Mutating a minibinder against a RimJ/RimL family N-acetyltransferase

The target was a RimJ/RimL family protein N-acetyltransferase from Rhodobacterales, possibly a single domain of the full protein. Its binding site spanned a helix, several loops and strands, with exposed hydrophobic side chains lying among charged ones.

Target sequence: MTVPILRTQRLVLRALTSKDLEDVLRYAGDYEISQWLVVVPHPYTWSDAETFLQMDLAGELGNLWVITKDDAFIGVVSTGKGLGYWLVPSCWGQGIMTEAVHSVLSFHFSDSEETEINSSYFVGNHGSRRVLEKLGFVDVGAKVQFSVSRGANVDSRVVKLSRARWGQMNG

Starting binder, a helical protein of 71 residues: DEDERRIRLFTRMFDGFSEMDEEDLFSRYMQLKMYLARLKKEGSSERLYDIALRLIAIVEERLREFEERRR

Predicted complex (target, then binder):
């Protein structure tokens, strides 16, 4: 199953393809990014990028979009077993992630029967916290996650967004 | 001694397994799939490959339990 193309003022979100793997390798291999992610190892290898694509093609990652701006790969967002995303550092601080995730959430709540979606972020990831707060996510607790890139346990915040709250905010 | 390092990583990845939520279990599933692919490409130690396969099966069973609760 292929995700639909989503378009925003600045962005086009589309399915991952094999042509994206060099960008995935380059950016997932950047510790500035991977230090904030649970599953992305450091160093990140071509085998890891190929496995990422294979899992997506097999339907194991749920809905996954590549985020593009001016036809350039700048990140990913998924709604598989929770909301997950990352963005290239040159695009941080410009409202881009909020814009991308807003379009994904609009699709998600229109396409599924799920009454809520969850996410989590490492304590200290102020950018992700701000994105999630702007989108209406509510902090519901804490957990400890093992970061493979850091080789250590990291404190995380657990957040949730209900369908009802999303509908109230976006009518 | 690379095998020992990888076994220690697996041990740490599964600390608190009984308490993991679905998101964490899925994260472990992704990590194991990546390691399995690396081990296959490297012409892996049979021991490490077997450990990874067994852990994947355990995680898959737990993920199925979460799926069943939603039905």
């Amino acid at each position: 199953m292929t995700v639909p193309i989503l378009r925003t003022q600045r962005l086009v979100l589309r399915a991952l393809t094999s042509k994206d793997l060099e960008d995935v390798l380059r950016y997932a291999g950047d510790y500035e990014i991977s230090q904030w992610l649970v599953v992305v190892p450091h160093p990140y290898t071509w085998s890891d990028a190929e496995t990422f694509l294979q899992m997506d093609l097999a339907g194991e990652l749920g809905n996954l979009w590549v985020i593009t701006k001016d036809d350039a790969f700048i990140g990913v967002v998924s709604t598989g077993k929770g909301l997950g995303y990352w963005l290239v550092p040159s695009c941080w601080g410009q409202g881009i992630m909020t814009e991308a995730v807003h379009s994904v959430l609009s699709f998600h709540f229109s396409d599924s029967e799920e009454t809520e979606i969850n996410s989590s972020y490492f304590v200290g990831n102020h950018g992700s916290r701000r994105v999630l707060e702007k989108l209406g996510f509510v902090d519901v607790g804490a957990k400890v996650q093992f970061s493979v890139s850091r080789g250590a346990n990291v404190d995380s915040r657990v957040v949730k967004l209900s369908r009802a709250r999303w509908g109230q905010m976006n009518g | 001694d690379e095998d020992e390092r990888r076994i220690r990583l697996f041990t740490r990845m599964f600390d608190g397994f009984s308490e993991m939520d679905e998101e964490d279990l899925f994260s472990r599933y992704m990590q194991l799939k990546m390691y399995l692919a690396r081990l296959k490409k490297e012409g892996s130690s049979e021991r490490l490959y077997d450990i990874a396969l067994r852990l994947i099966a355990i995680v898959e069973e737990r993920l199925r339990e979460f799926e069943e609760r939603r039905r």

All structures and binding effects here were model predictions, and experiments might show otherwise. Every mutation was made in the binder, and each variant was built on and compared with the baseline, the best design up to that point.

The first variant was Glu23→Asp + Asp24→Thr + Arg28→Lys. Glu23 and Asp24, in the binder's second helix, formed salt bridges with target Lys143 and hydrogen-bonded to target Ser120 and Gln145, respectively. Arg28 grazed target Val38 and Phe146. The predicted binding call was a large loss. Asp23 kept its salt bridge, but Thr24 offered Lys143 only a hydrogen bond. The bonds to Ser120 and Gln145 disappeared, as did the contacts of binder Arg12. Shortening one acid and removing another probably weakened this polar anchor.

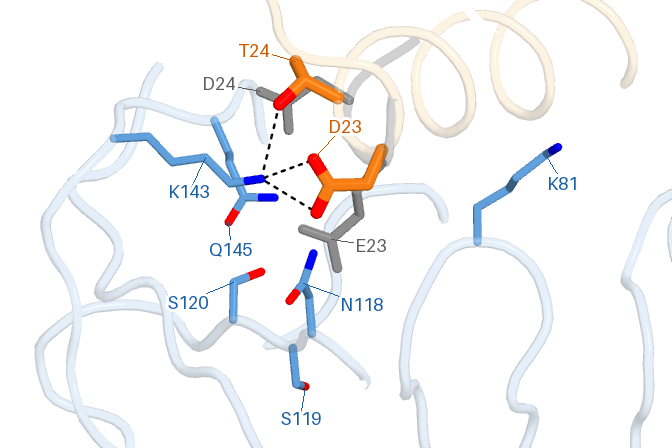
Glu23→Asp and Asp24→Thr near target Ser120, Lys143 and Gln145, with old side chains gray, new ones orange and target residues blue. These views use one predicted model apiece and draw its polar contacts as dashes; the text counts only contacts that most of the models share.

Arg12→Glu + Asp24→Lys + Tyr29→Asn came next. Arg12, in the first helix, lay against target Phe146 and hydrogen-bonded to the backbone of target Gly151. Asp24 paired with target Lys143, while Tyr29 touched target Met55 and hydrogen-bonded to target Glu60. The computed outcome was a large loss of binding, and no reliable complex emerged. Lysine facing Lys143 may have been repelled, although the other mutations could have mattered as much.

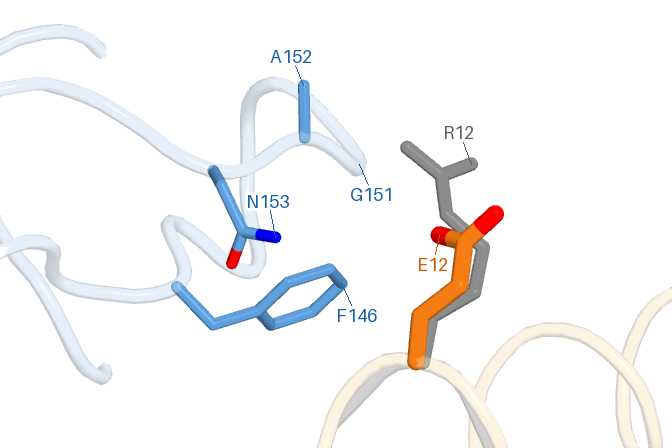
Arg12→Glu near target Phe146 and Gly151.

Ser27→Asn + Gln31→Met + Met34→Thr altered the middle of the second helix. Ser27 brushed target Val38 and Val39. Gln31 hydrogen-bonded to the Val38 backbone and touched target Val39 and Val148, while Met34 met target Pro41, Asp48 and Thr51. This form was predicted to perform better than the baseline and replaced it. Asn27 and Met31 both rested on Val38 and Val39, Met31 retained Val148, and Thr34 touched only Asp48. Fuller coverage of the valines plausibly outweighed the lost hydrogen bonds from Gln31 and from binder Asp24 to target Gln145, though no mutation could be credited alone.

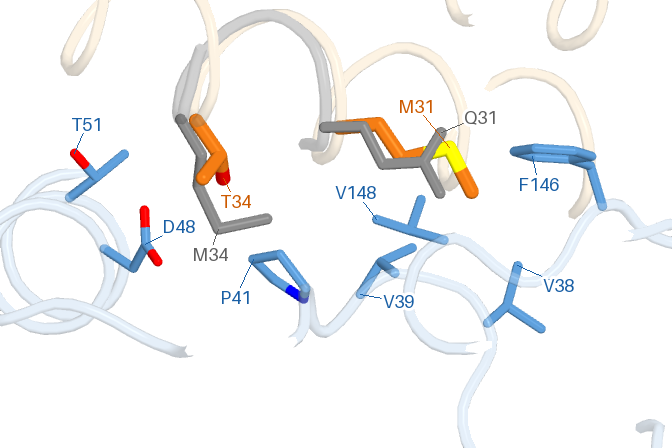
Gln31→Met and Met34→Thr near target Val38, Val39, Asp48 and Val148.

In Phe26→Tyr + Ala37→Gly + Lys41→Ser, the original phenylalanine lay against target Glu60, Leu61 and Lys81. Farther along the same helix, Ala37 and Lys41 skimmed target Ser47, with Ala37 also near target Thr51. The mutations had little effect on predicted binding and were not kept. Tyr26 hydrogen-bonded to the Glu60 backbone but left Leu61, and the Gly37 backbone bonded to Ser47. The new bonds may have been offset by lost packing or by glycine's poor helix propensity.

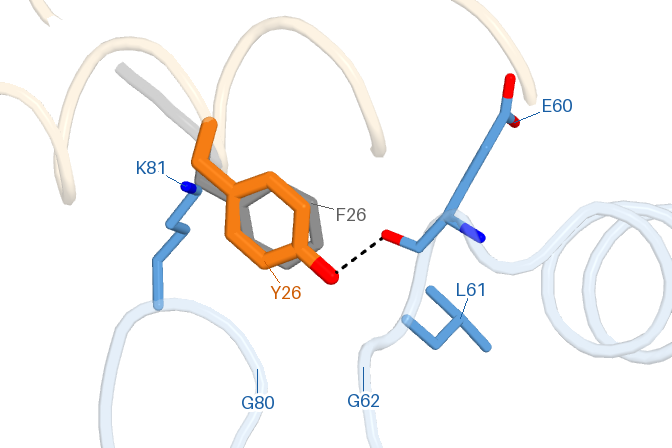
Phe26→Tyr near target Glu60, Leu61 and Lys81.

Met13→Leu + Arg28→Trp + Lys33→Glu involved both contacting helices. Met13 rested on target Phe146, which Arg28 only grazed, and Lys33 touched target Met55 and formed a salt bridge with target Glu60. With these mutations in place, predicted binding fell sharply. Trp28 gained contact with Phe146, but Leu13 lost it. Glu33 could not pair with Glu60, and binder Tyr29 lost its hydrogen bond there too. Placing an acid beside an acid was a likely contributor.

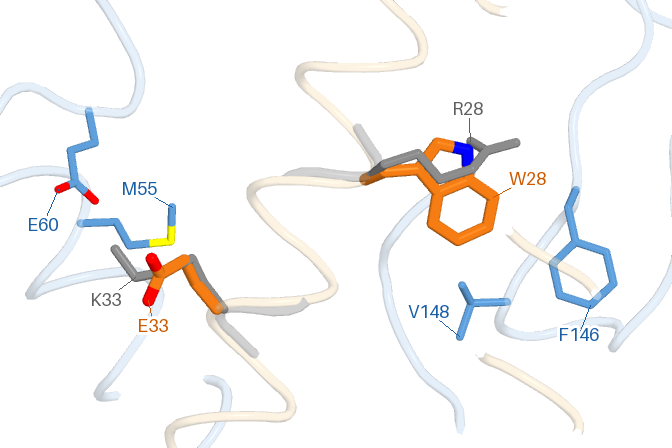
Lys33→Glu and Arg28→Trp near target Met55, Glu60 and Phe146.

Met13→Ile + Met30→Leu + Thr34→Ile followed. Met13 touched target Phe146, Met30 lay among target Val39, Met55 and Leu61, and Thr34 met target Asp48. The computed call was essentially no change, so the baseline stood. Ile13 held Phe146, Leu30 kept only Leu61, and Ile34 touched target Pro41 instead of Asp48. These positions apparently tolerated some reshaping by nonpolar side chains.

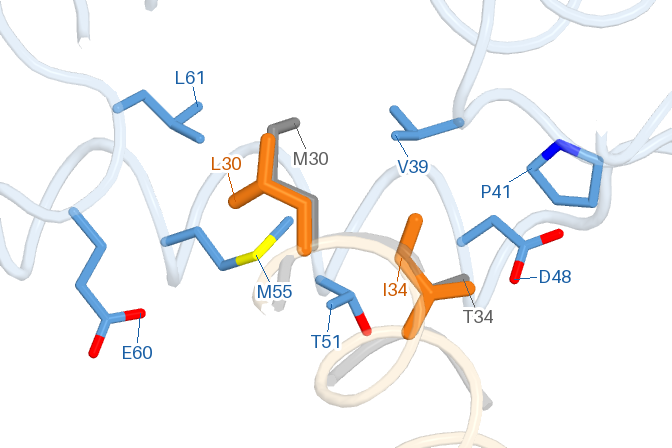
Met30→Leu and Thr34→Ile near target Pro41, Asp48, Met55 and Leu61.

Arg12→Ile + Phe26→Ile + Lys41→Arg changed the arginine that contacted target Phe146 and Gly151, the ring lying on target Glu60, Leu61 and Lys81, and a lysine close to target Ser47. The predicted outcome was a large loss, with no dependable binding geometry. Isoleucine can supply neither arginine's side-chain hydrogen bond nor phenylalanine's broad face, and either deficit could have been responsible.

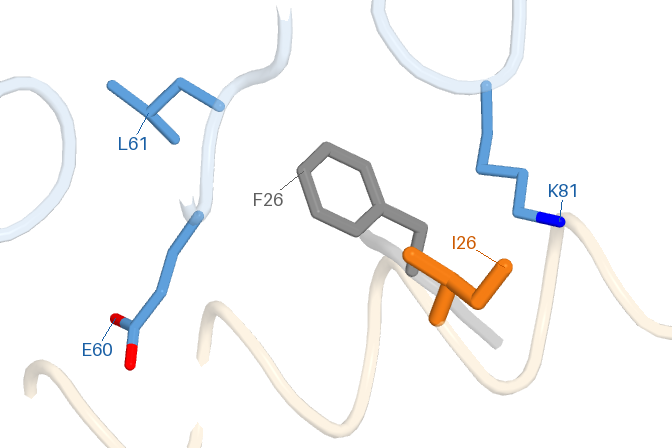
Phe26→Ile near target Glu60, Leu61 and Lys81.

Before Glu22→Ile + Met31→Gly + Lys41→Leu, Glu22 formed a salt bridge with target Lys81, Met31 covered target Val38, Val39 and Val148, and Lys41 skimmed target Ser47. This form performed far worse than the baseline in the prediction and could not be placed confidently on the target. Glycine presumably left the valines uncovered and loosened the helix, while isoleucine removed a charge pair.

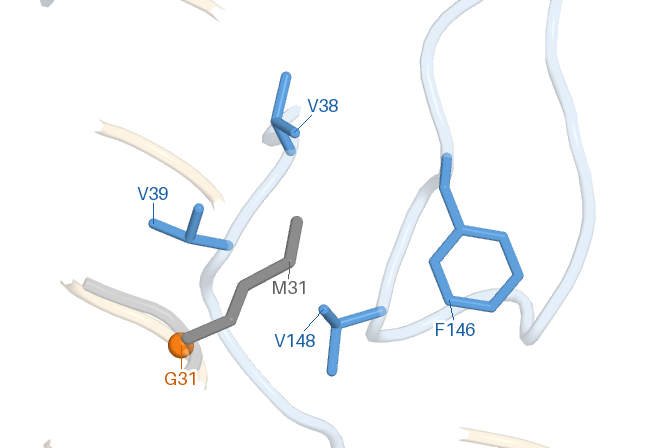
Met31→Gly near target Val38, Val39 and Val148.

Arg8→Ala + Leu39→Ile + Asp50→Asn changed a residue in each of the binder's three helices, none in steady contact with the target. The mutations improved predicted binding and were carried forward. The new residues made no steady contact either, so the interface did not explain the gain. An effect on the binder's own fold was one possibility.

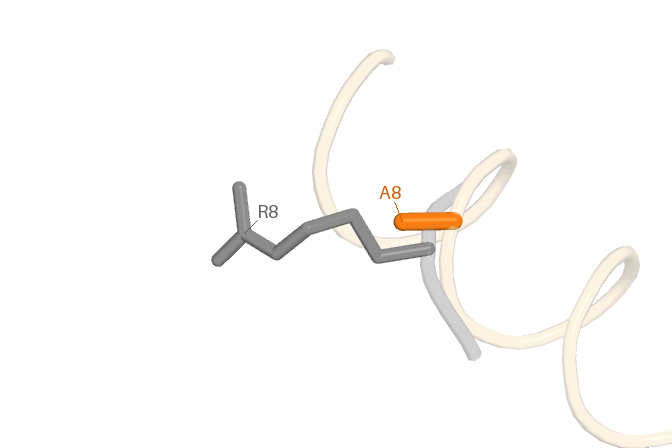
Arg8→Ala, with no target residue near enough to be drawn.

The next variant was Glu23→Pro + Met30→Leu + Arg38→Tyr. Glu23 engaged target Ser120 and Lys143, and Met30 touched target Val39, Met55 and Leu61. Binder Arg38 lay on target Pro41, hydrogen-bonded to the target's Pro43 backbone and paired with its Asp48. With these changes, computed binding dropped steeply, and no credible complex was found. Since Leu30 had been tolerated earlier, suspicion fell on the other mutations, each of which removed a salt-bridging side chain.

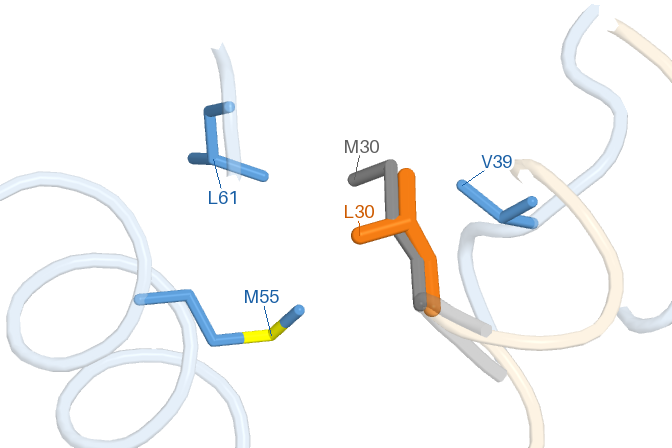
Met30→Leu near target Val39, Met55 and Leu61.

Met13→Trp + Glu22→Gln + Phe26→Glu altered the contact with target Phe146, the salt bridge to target Lys81 and the ring beside target Glu60 and Leu61, respectively. The predicted call was a large loss, and the binder's placement was uncertain. Glu26 would have put negative charge near Glu60, while neutral Gln22 and bulky Trp13 may have added to the cost.

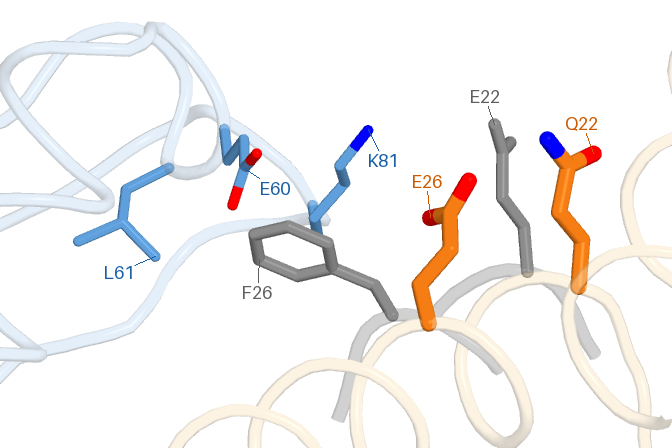
Phe26→Glu and Glu22→Gln near target Glu60, Leu61 and Lys81.

In Met31→Leu + Thr34→Lys + Arg38→Leu, the outgoing methionine covered the target's valines, the threonine touched target Asp48, and the arginine engaged target Pro41, Pro43 and Asp48. The modelled outcome was a large loss of binding, without a trustworthy structure. Leu38 could reproduce none of arginine's polar bonds, and a lysine near Asp48 apparently did not compensate. The effect of Leu31 could not be separated.

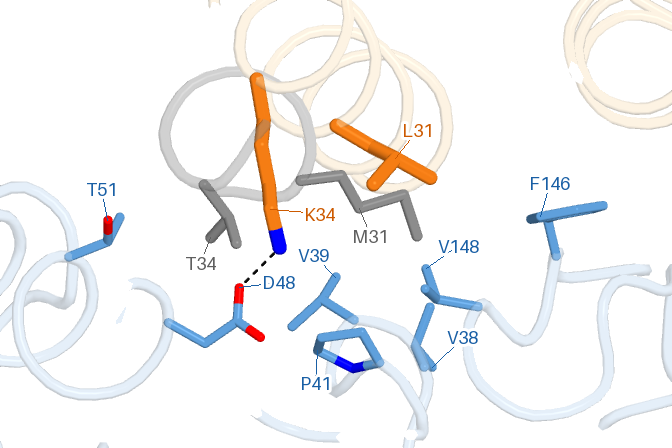
Met31→Leu and Thr34→Lys near target Val38, Val39, Pro41 and Asp48.

Asn27→Phe + Met31→Ile + Ala37→Asp changed both residues lying on target Val38 and Val39, along with the alanine near target Ser47 and Thr51. This form was predicted to perform on a par with the baseline and was set aside. Phe27 covered both valines, Ile31 kept target Val39 and Val148, and Asp37 hydrogen-bonded to Thr51. Binder Lys41 gained a bond to Ser47, while binder Glu23 lost its bond to target Ser120. Gains and losses seemed to cancel.

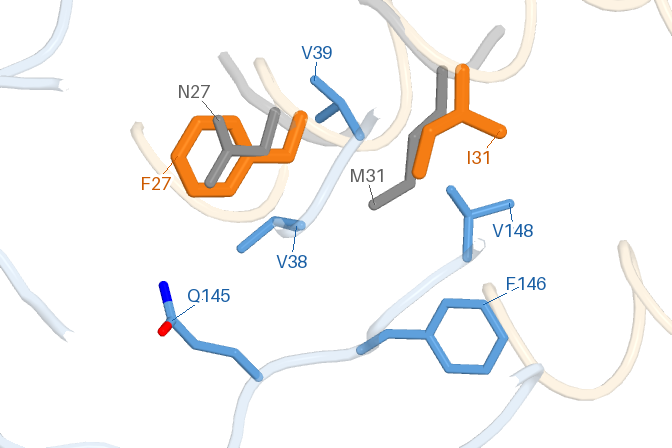
Met31→Ile and Asn27→Phe near target Val38, Val39 and Val148.

Glu23→Asn + Asn27→Asp + Arg38→Gln replaced the partners of target Ser120 and Lys143, of target Val38 and Val39, and of target Pro41, Pro43 and Asp48, respectively. The mutations weakened predicted binding. Asp27 stayed on the valines, but Asn23 only brushed target Lys81 and Lys143. Gln38 hydrogen-bonded to Asp48 and no longer reached Pro43. Neutral amides were probably poor substitutes for the salt bridges at either end of the site.

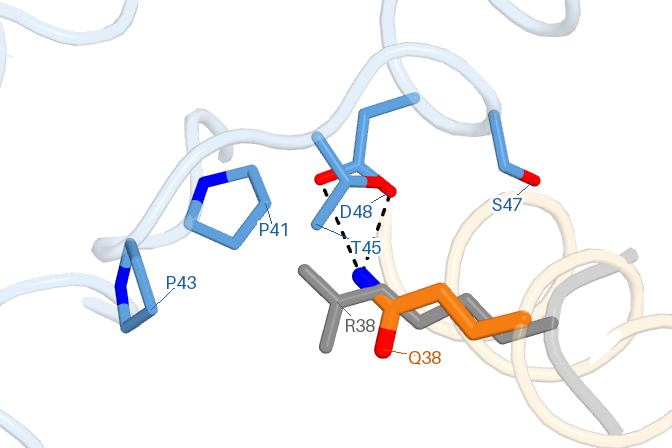
Arg38→Gln near target Pro41, Pro43 and Asp48.

Asp21→Tyr + Asn27→Leu + Thr34→Val changed a loop residue paired with target Lys143, together with the contacts to target Val38, Val39 and Asp48. With these mutations present, predicted binding fell markedly, and no convincing complex formed. Nonpolar residues had been tolerated at binder positions 27 and 34, making the loss of Asp21's charge the likeliest cause, though it was not tested alone.

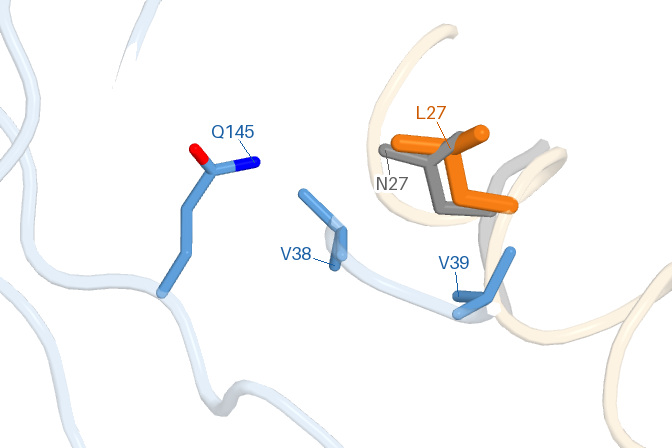
Asn27→Leu near target Val38 and Val39.

In Phe14→Met + Phe26→Tyr + Met30→Leu, Phe14 of the first helix had no steady target contact. Phe26 lay against target Glu60, Leu61 and Lys81, and Met30 against target Val39, Met55 and Leu61. The predicted call was a gain, making this the new baseline. Tyr26 hydrogen-bonded to the Glu60 backbone, Leu30 touched Met55 and Leu61, and binder Met31 reached target Phe146, although binder Glu23 lost its bond to target Ser120. Tyr26 and Leu30 had each appeared in variants that brought no gain. They may have complemented each other, with leucine covering the Leu61 that tyrosine left, or Met14 may have helped without touching the target.

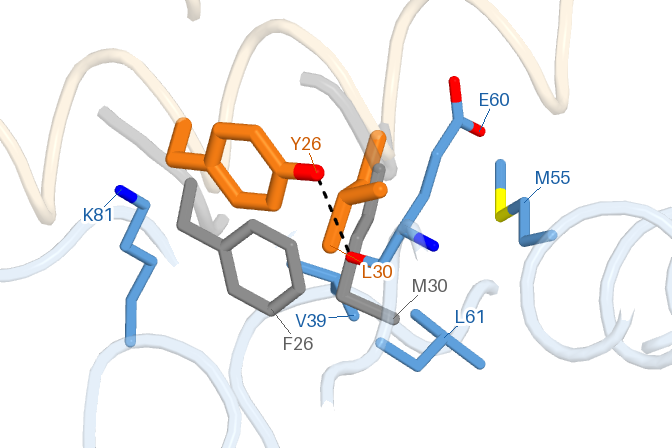
Met30→Leu and Phe26→Tyr near target Met55, Glu60, Leu61 and Lys81.

This was the best design overall, predicted to bind far better than the start and with a confidently modelled interface. It combined Ser27→Asn + Gln31→Met + Met34→Thr, Arg8→Ala + Leu39→Ile + Asp50→Asn, and Phe14→Met + Phe26→Tyr + Met30→Leu.

Final sequence: DEDERRIALFTRMMDGFSEMDEEDLYNRYLMLKTYLARIKKEGSSERLYNIALRLIAIVEERLREFEERRR

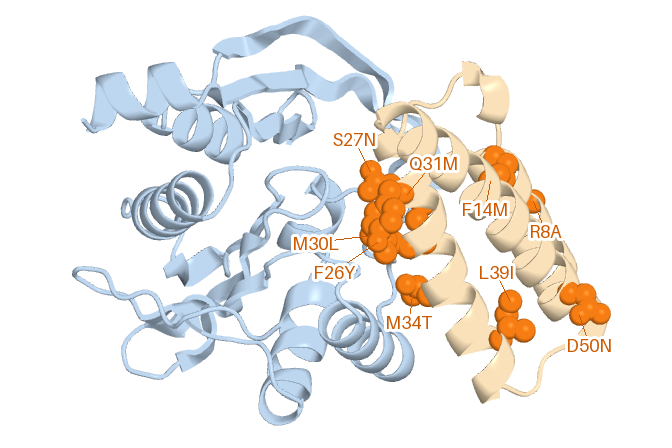
The final complex, with the target pale blue, the binder pale orange and side chains that differ from the start as orange spheres.

Taken together, the predictions favored a hydrophobic center flanked by matched charges. In the center, binder Leu9, Arg12 and Met13 covered target Phe146, Met31 spanned the target's valines, and Leu30 met target Met55 and Leu61. Position 26 suited an aromatic ring, with tyrosine adding a backbone hydrogen bond. Positions 27 and 34 were more permissive, and carried asparagine and threonine in the best design.

Around the center, the predictions favored acids at binder positions 21, 23 and 24 for target Lys143, and at 22 for target Lys81. They favored Tyr29 and Lys33 facing target Glu60, Arg38 for target Asp48 and the Pro43 backbone, and Arg12 for the target's Gly151 backbone. Binder Lys41 also paired with target Glu50 in the final model. Because mutations always came in groups, these preferences remained inferences, but the changes to avoid were neutralizing or reversing the charges of the main salt bridges, removing the ring at 26, and stripping the side chain from 31.